# A nanobody against a Microbacteriaceae thioredoxin

An arginine in a surface loop, with a histidine beside it, was the most distinctive feature of this site on a thiol-disulfide isomerase/thioredoxin from Microbacteriaceae. The binder was a 126-residue nanobody, numbered sequentially rather than by an antibody scheme. All structures and effects on binding came from computational prediction, and none was measured.

Target sequence: MTNETTSSGRTGATASGAIENDTTSAESQPTVLFFSSSFCDPCATARNTLDQVSKLVSHVRYAELDVARHSDEAERAGIVSTPTIVIVAANGDEIFRAQGAPTVNQMLVALAKAV

Starting nanobody: QVQLQESGGGLVQAGGSLRLSCAASGGTFRIESMAWFRQAPGKAREFAAGIYVNLGITDYEDSVKGRFTISRDNAKNTMYLQMNSLKPEDTAVYYCAASTKYGIRILHREDSYDYWGKGTQVTVSS

Structure prediction before any mutation:
Amino acid sequence: MTNETTSSGRTGATASGAIENDTTSAESQPTVLFFSSSFCDPCATARNTLDQVSKLVSHVRYAELDVARHSDEAERAGIVSTPTIVIVAANGDEIFRAQGAPTVNQMLVALAKAV
Amino acid sequence: QVQLQESGGGLVQAGGSLRLSCAASGGTFRIESMAWFRQAPGKAREFAAGIYVNLGITDYEDSVKGRFTISRDNAKNTMYLQMNSLKPEDTAVYYCAASTKYGIRILHREDSYDYWGKGTQVTVSS
């Protein structure tokens, strides 16, 4: 039975056993996707930036996706280097992408456009 | 506080299947990710499978990929682990884990998770 789709063919549209819960309530939220890898010195900087941002901006989902472990998601998102940070608005549209480690201010400006 | 209760463990012959369940209660709307970890006798606890519950993105340890499927029924606040083609080396106590933290967390690390169940024994005999 197929209601448990584990690969991410969907960006911000449906949670599988969780039918698009983001679309059925006021809990629709932007998502910050942080694509990382194991041998990635600037990934630590990016992670620290996003940890700081998460303390400043609630009601945003954050997920770190190691590109080797999440190769399908990385391929669909066109990830060519790490770190890459992508913001997907609540409606599923990509509204921000950065290669490298953005600053806290860059992230805050980008997230303000998603709210 | 989130509380987690595993069930569905037991004894099964090699090649068999089991489905584990993890029922979550208390504050469950804040759960962002869930995972199964397992601890074989005499070994460190290790990651088996995890899911970002609202995104539906999953991760699996290589030794279980293709045989185990993690899923979540958000309406029931229950996570499942379907384990097929079981091998004796899958014998372990299986722990359910959940994170409610905002911020950057990664599915396969133990330190991503705030809440842990007490575990359920899975024993796979030859």

In the starting model, that arginine, R69, formed salt bridges with the binder's D59 and framework E61, and a hydrogen bond with its H108. CDR2 lay against the target's strands, while CDR3 reached the helix bearing R47, L50 and D51. Each variant was made from, and compared with, the best design so far, called the baseline.

## T58→V and G103→I

With T58→V in CDR2 and G103→I in CDR3, predicted affinity fell. Binder position 58 lost its backbone hydrogen bond to the target's H70. The new isoleucine packed against target S54, which glycine had only grazed, but the pose shifted and binder I104 left target R47. Either substitution could have been responsible, and neither was kept.

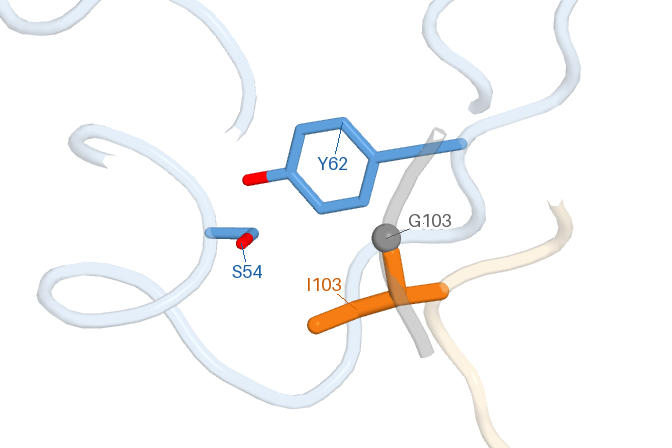
G103→I near target S54 and Y62, with the old side chain in gray, the new one in orange and target residues in blue. Only one of the repeated predictions is pictured each time, with dashes for its possible hydrogen bonds; the text follows the consensus of the predictions, so the two can differ.

## S33→A

S33→A in CDR1 ranked better and became the baseline. Neither serine nor alanine made steady contact with the target, so the effect was presumably indirect. As the nanobody repositioned, its Y102 settled against target S58, while its I104 lost contact with target R47.

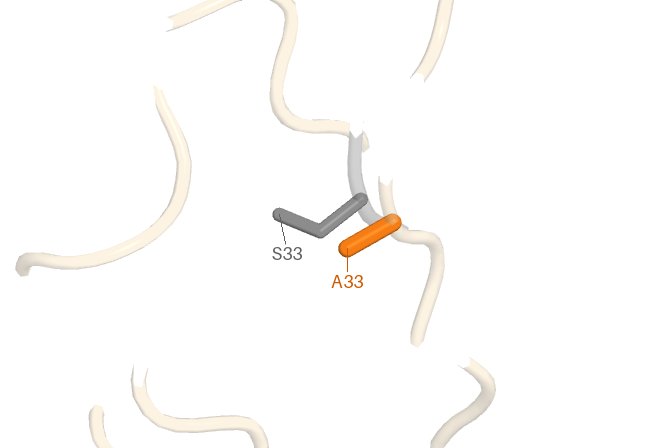
S33→A, with no target residue close enough to be drawn.

## F29→S

Predicted affinity was essentially unchanged by F29→S in CDR1. The pose moved, but neither the ring nor the small hydroxyl side chain engaged the target consistently. The baseline kept phenylalanine.

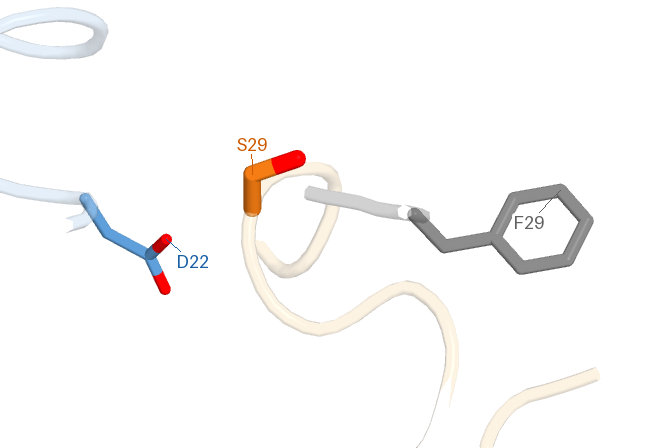
F29→S near target D22, with the old binder laid onto the new pose.

## D59→R and R105→S

Combining D59→R in CDR2 with R105→S in CDR3 made the modelled interaction far weaker, and the pair was dropped. Binder D59 had rested against target R69 and H70, forming a salt bridge with the arginine. Binder R105 had hydrogen-bonded to the backbone of target Y62 and E64. The variant could not be placed reliably. Setting one positive charge against another at R69 was a plausible cause, though the serine may also have contributed.

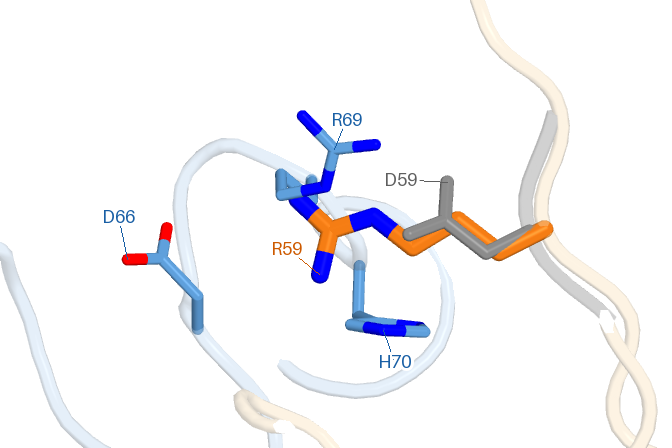
D59→R near target D66, R69 and H70, with the variant laid onto the earlier pose.

## G56→P

G56→P in CDR2 was expected to hurt binding and was not retained. Glycine had no steady partner, whereas proline packed against target T11 in a shifted pose. The added contact did not explain the decline; perhaps the loop needed a backbone conformation that proline could not adopt.

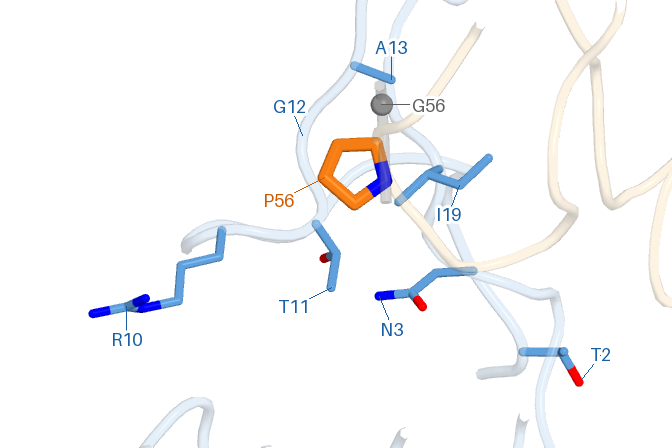
G56→P with target T2, N3, R10, T11, G12, A13 and I19.

## Y52→F

Predicted affinity rose with Y52→F in CDR2, which joined the baseline. Tyrosine had packed against target A63 and L65 and hydrogen-bonded to the backbone of target E64. Phenylalanine gave up that bond but kept both packing contacts as the pose adjusted. A purely nonpolar ring may have suited this patch, since a hydroxyl must shed water to enter an interface and its hydrogen bond does not always repay the cost.

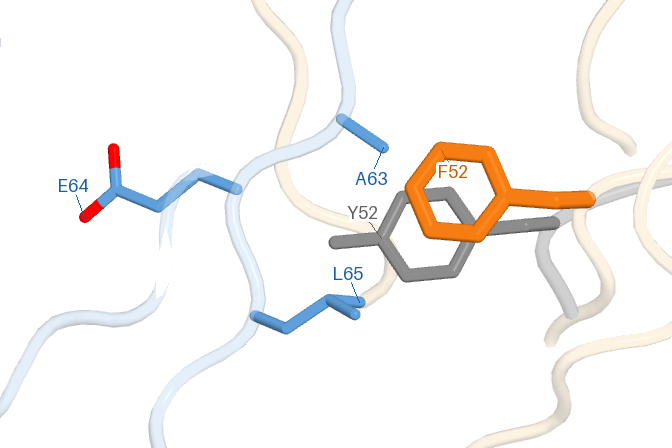
Y52→F beside target A63, E64 and L65.

## E32→N

After E32→N in CDR1, predicted affinity dropped sharply, so glutamate stayed. It had lain against the target's R61 and formed a salt bridge with it. Asparagine, shorter and neutral, may have offered that arginine too little in both reach and charge, but the variant's placement was too uncertain to show this.

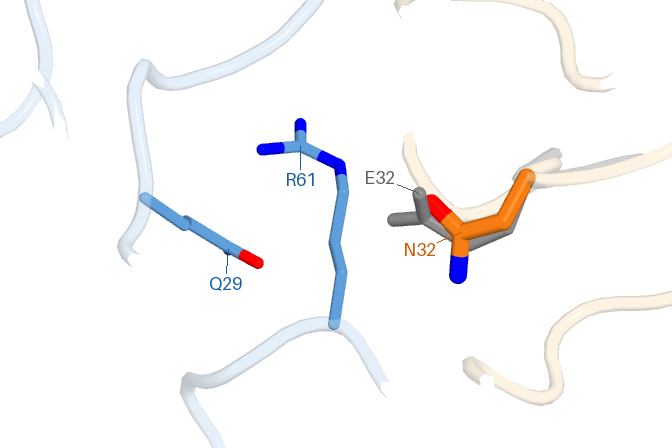
E32→N near target Q29 and R61, with the variant laid onto the earlier pose.

## L107→F

L107→F in CDR3 ranked far worse and was discarded. Leucine had only brushed target H70, and phenylalanine left no dependable model of the complex. So light a contact could not account for the loss. The larger ring may have disturbed CDR3 between binder I106 and H108, both of which contacted the target.

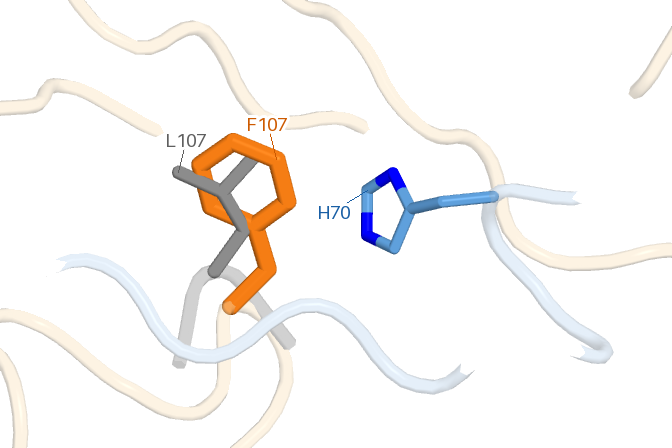
L107→F near target H70, with the variant superposed on the earlier pose.

## N54→V

The modelled interaction weakened greatly with N54→V in CDR2, and the baseline stood. Asparagine had packed against target R61; with valine, the binding mode was unresolved. A branched, nonpolar side chain may have suited these charged surroundings poorly, or strained a loop conformation open to asparagine.

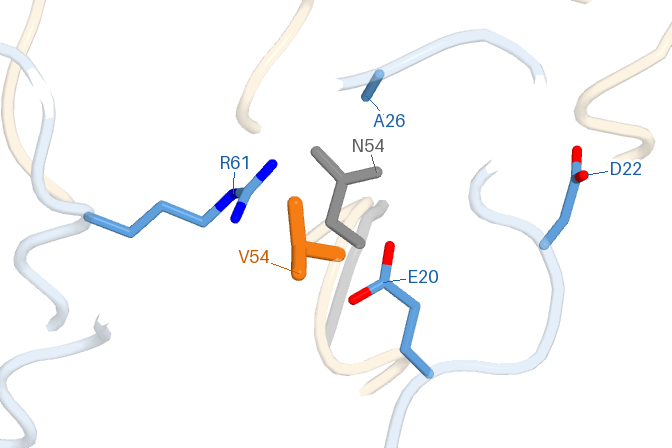
N54→V near target E20, D22, A26 and R61, with the variant laid onto the earlier pose.

## E32→K

E32→K in CDR1 decreased predicted affinity and was set aside. The salt bridge and packing with target R61 disappeared, and lysine found no steady partner. In the shifted pose, binder N54 also came away from that arginine. Charge repulsion was a reasonable explanation, although the neutral asparagine had fared worse, so charge alone did not govern this position.

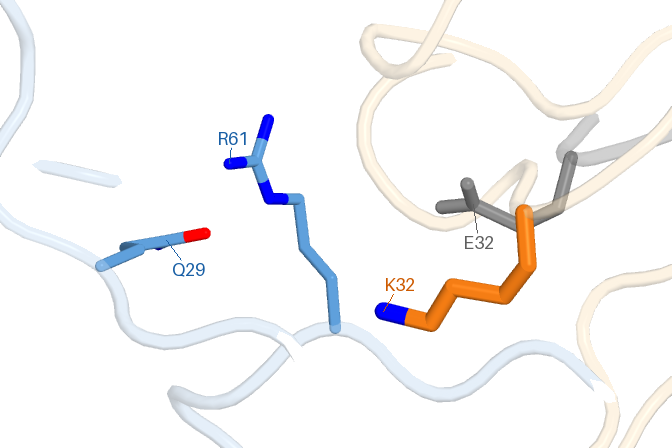
E32→K near target Q29 and R61.

## Y102→K and R105→I

Together, Y102→K and R105→I in CDR3 produced a large increase in predicted affinity, and both entered the baseline. Tyrosine had packed against target S58, whereas lysine only skimmed target S54, S58, V60 and Y62. In the preceding baseline, binder R105 had paired backbone to backbone with target E64; I105 paired with both Y62 and E64.

Isoleucine favors an extended backbone, so it may have helped CDR3 line up along the target's strand, though the two substitutions could not be credited separately. The gain came despite a shift that separated binder F52, N54 and I104 from target L65, R61 and F34, respectively.

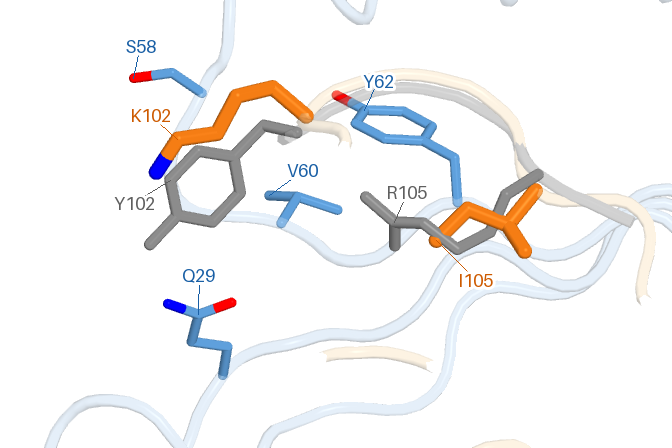
R105→I and Y102→K with target Q29, S58, V60 and Y62.

## R30→Q

R30→Q in CDR1 left predicted affinity about level and was not adopted. Arginine had packed against target A26 and hydrogen-bonded to its backbone, while glutamine made no lasting contact. The pose shifted and binder N54 returned to target R61, possibly offsetting the loss.

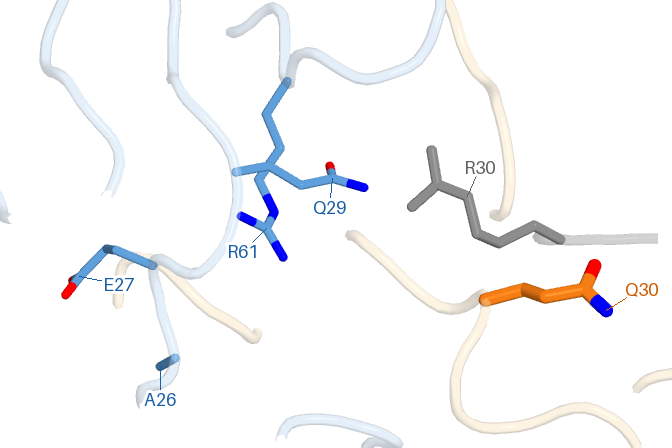
R30→Q near target A26, E27, Q29 and R61.

## E32→Y

E32→Y in CDR1 ranked about the same as the baseline, which kept glutamate. By this stage the glutamate packed against target R61 without a salt bridge. In an adjusted pose, tyrosine preserved that packing, added target Q29 and made a backbone hydrogen bond to R61. Staying against the arginine may have mattered more than carrying a negative charge, although asparagine and lysine had been tried on an earlier baseline.

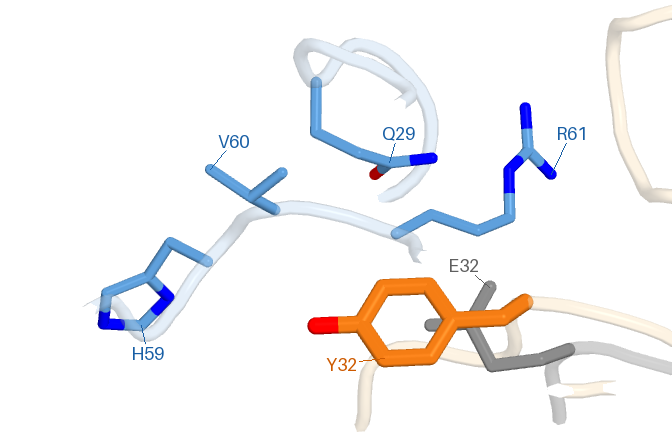
E32→Y with target Q29, H59, V60 and R61.

## R30→E

Reversing a CDR1 charge with R30→E made little difference to the modelled interaction, and arginine remained. As with glutamine, the contacts with target A26 vanished, the pose moved and binder N54 regained target R61. The arginine's hydrogen bond therefore appeared dispensable.

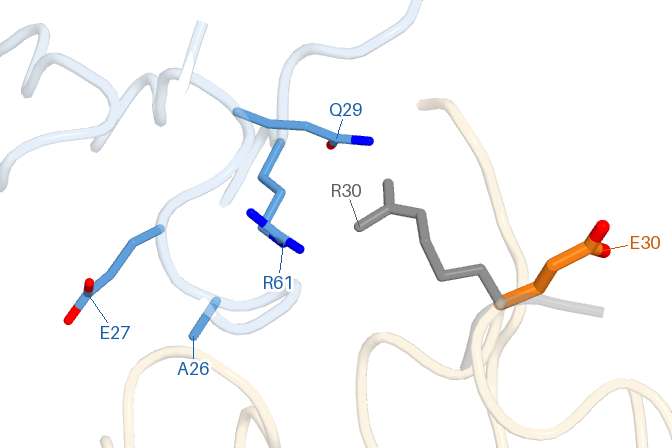
R30→E near target A26, E27, Q29 and R61.

## F52→Y and L107→T

Predicted affinity decreased with F52→Y in CDR2 and L107→T in CDR3, so neither was carried forward. Phenylalanine had packed against target A63; tyrosine added L65 and restored the hydrogen bond to the backbone of target E64. Threonine, like leucine, only grazed target H70, and binder N54 met target R61 in the shifted pose. These extra contacts did not explain the decline. It agreed with the earlier preference for phenylalanine, but threonine could also have been the cause.

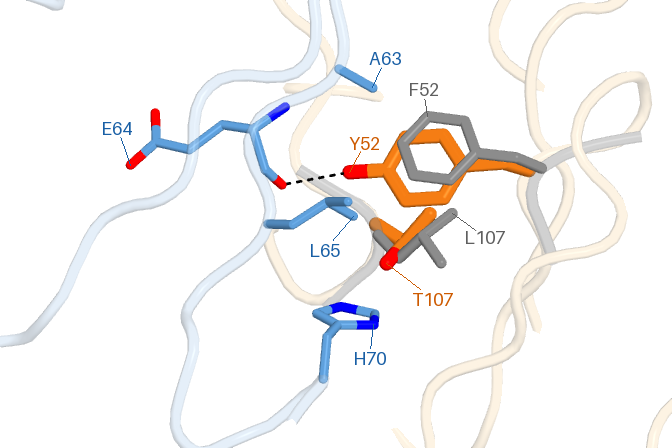
F52→Y and L107→T with target A63, E64, L65 and H70.

## I105→G

I105→G in CDR3 ranked far worse and was rejected. Isoleucine had made backbone hydrogen bonds with target Y62 and E64, whereas glycine yielded no trustworthy pose. Glycine can form the same bonds, which suggested that the side chain helped hold the backbone in shape. Serine, also small, had been part of a similarly large loss.

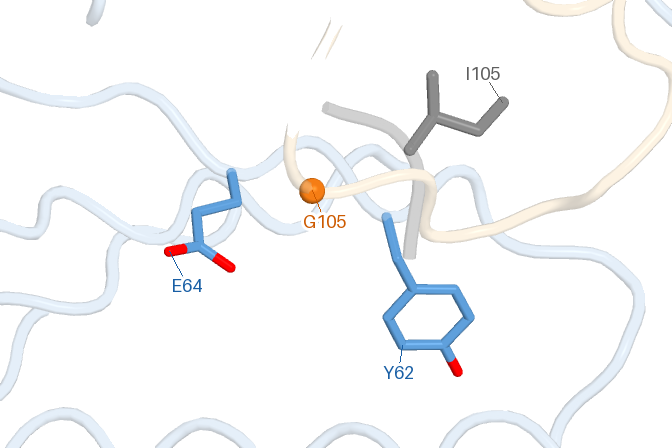
I105→G near target Y62 and E64, with the variant laid onto the earlier pose.

## What the predictions favored

The best design carried S33→A, Y52→F, Y102→K and R105→I. It ranked far better than the start, and its interface was predicted with confidence.

Final nanobody: QVQLQESGGGLVQAGGSLRLSCAASGGTFRIEAMAWFRQAPGKAREFAAGIFVNLGITDYEDSVKGRFTISRDNAKNTMYLQMNSLKPEDTAVYYCAASTKKGIIILHREDSYDYWGKGTQVTVSS

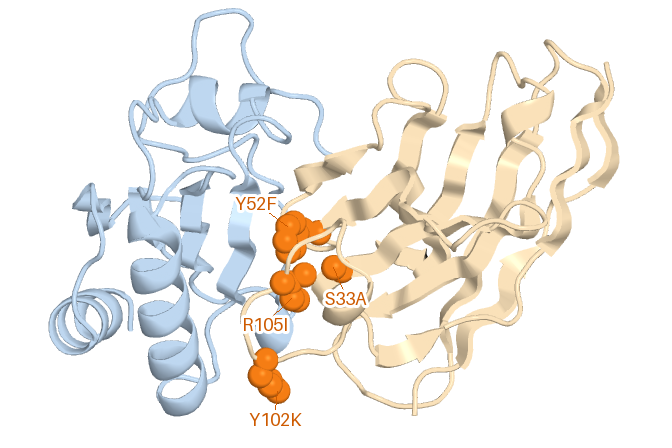
The final complex, with the target in pale blue, the binder in pale orange and side chains that differ from the start as orange spheres.

The predictions favored a CDR3 paired backbone to backbone with target Y62 and E64, with isoleucine at binder position 105, introduced alongside K102. Next to it, binder I104 packed against target R47, L50 and E64. Target R69 was held by the binder's acidic D59 and E61 and by H108, while binder T58 hydrogen-bonded through its backbone to target H70. These contacts persisted from the start, though their individual worth was never isolated.

Elsewhere, the models preferred phenylalanine at binder position 52 against target A63, alanine at 33, and glutamate or tyrosine at 32 against target R61. Binder positions 29 and 30 tolerated the changes tried. The substitutions to avoid, by prediction, were asparagine or lysine at 32, valine at 54, proline at 56, phenylalanine at 107 and glycine at 105, along with the pairings of V58 with I103, R59 with S105, and Y52 with T107.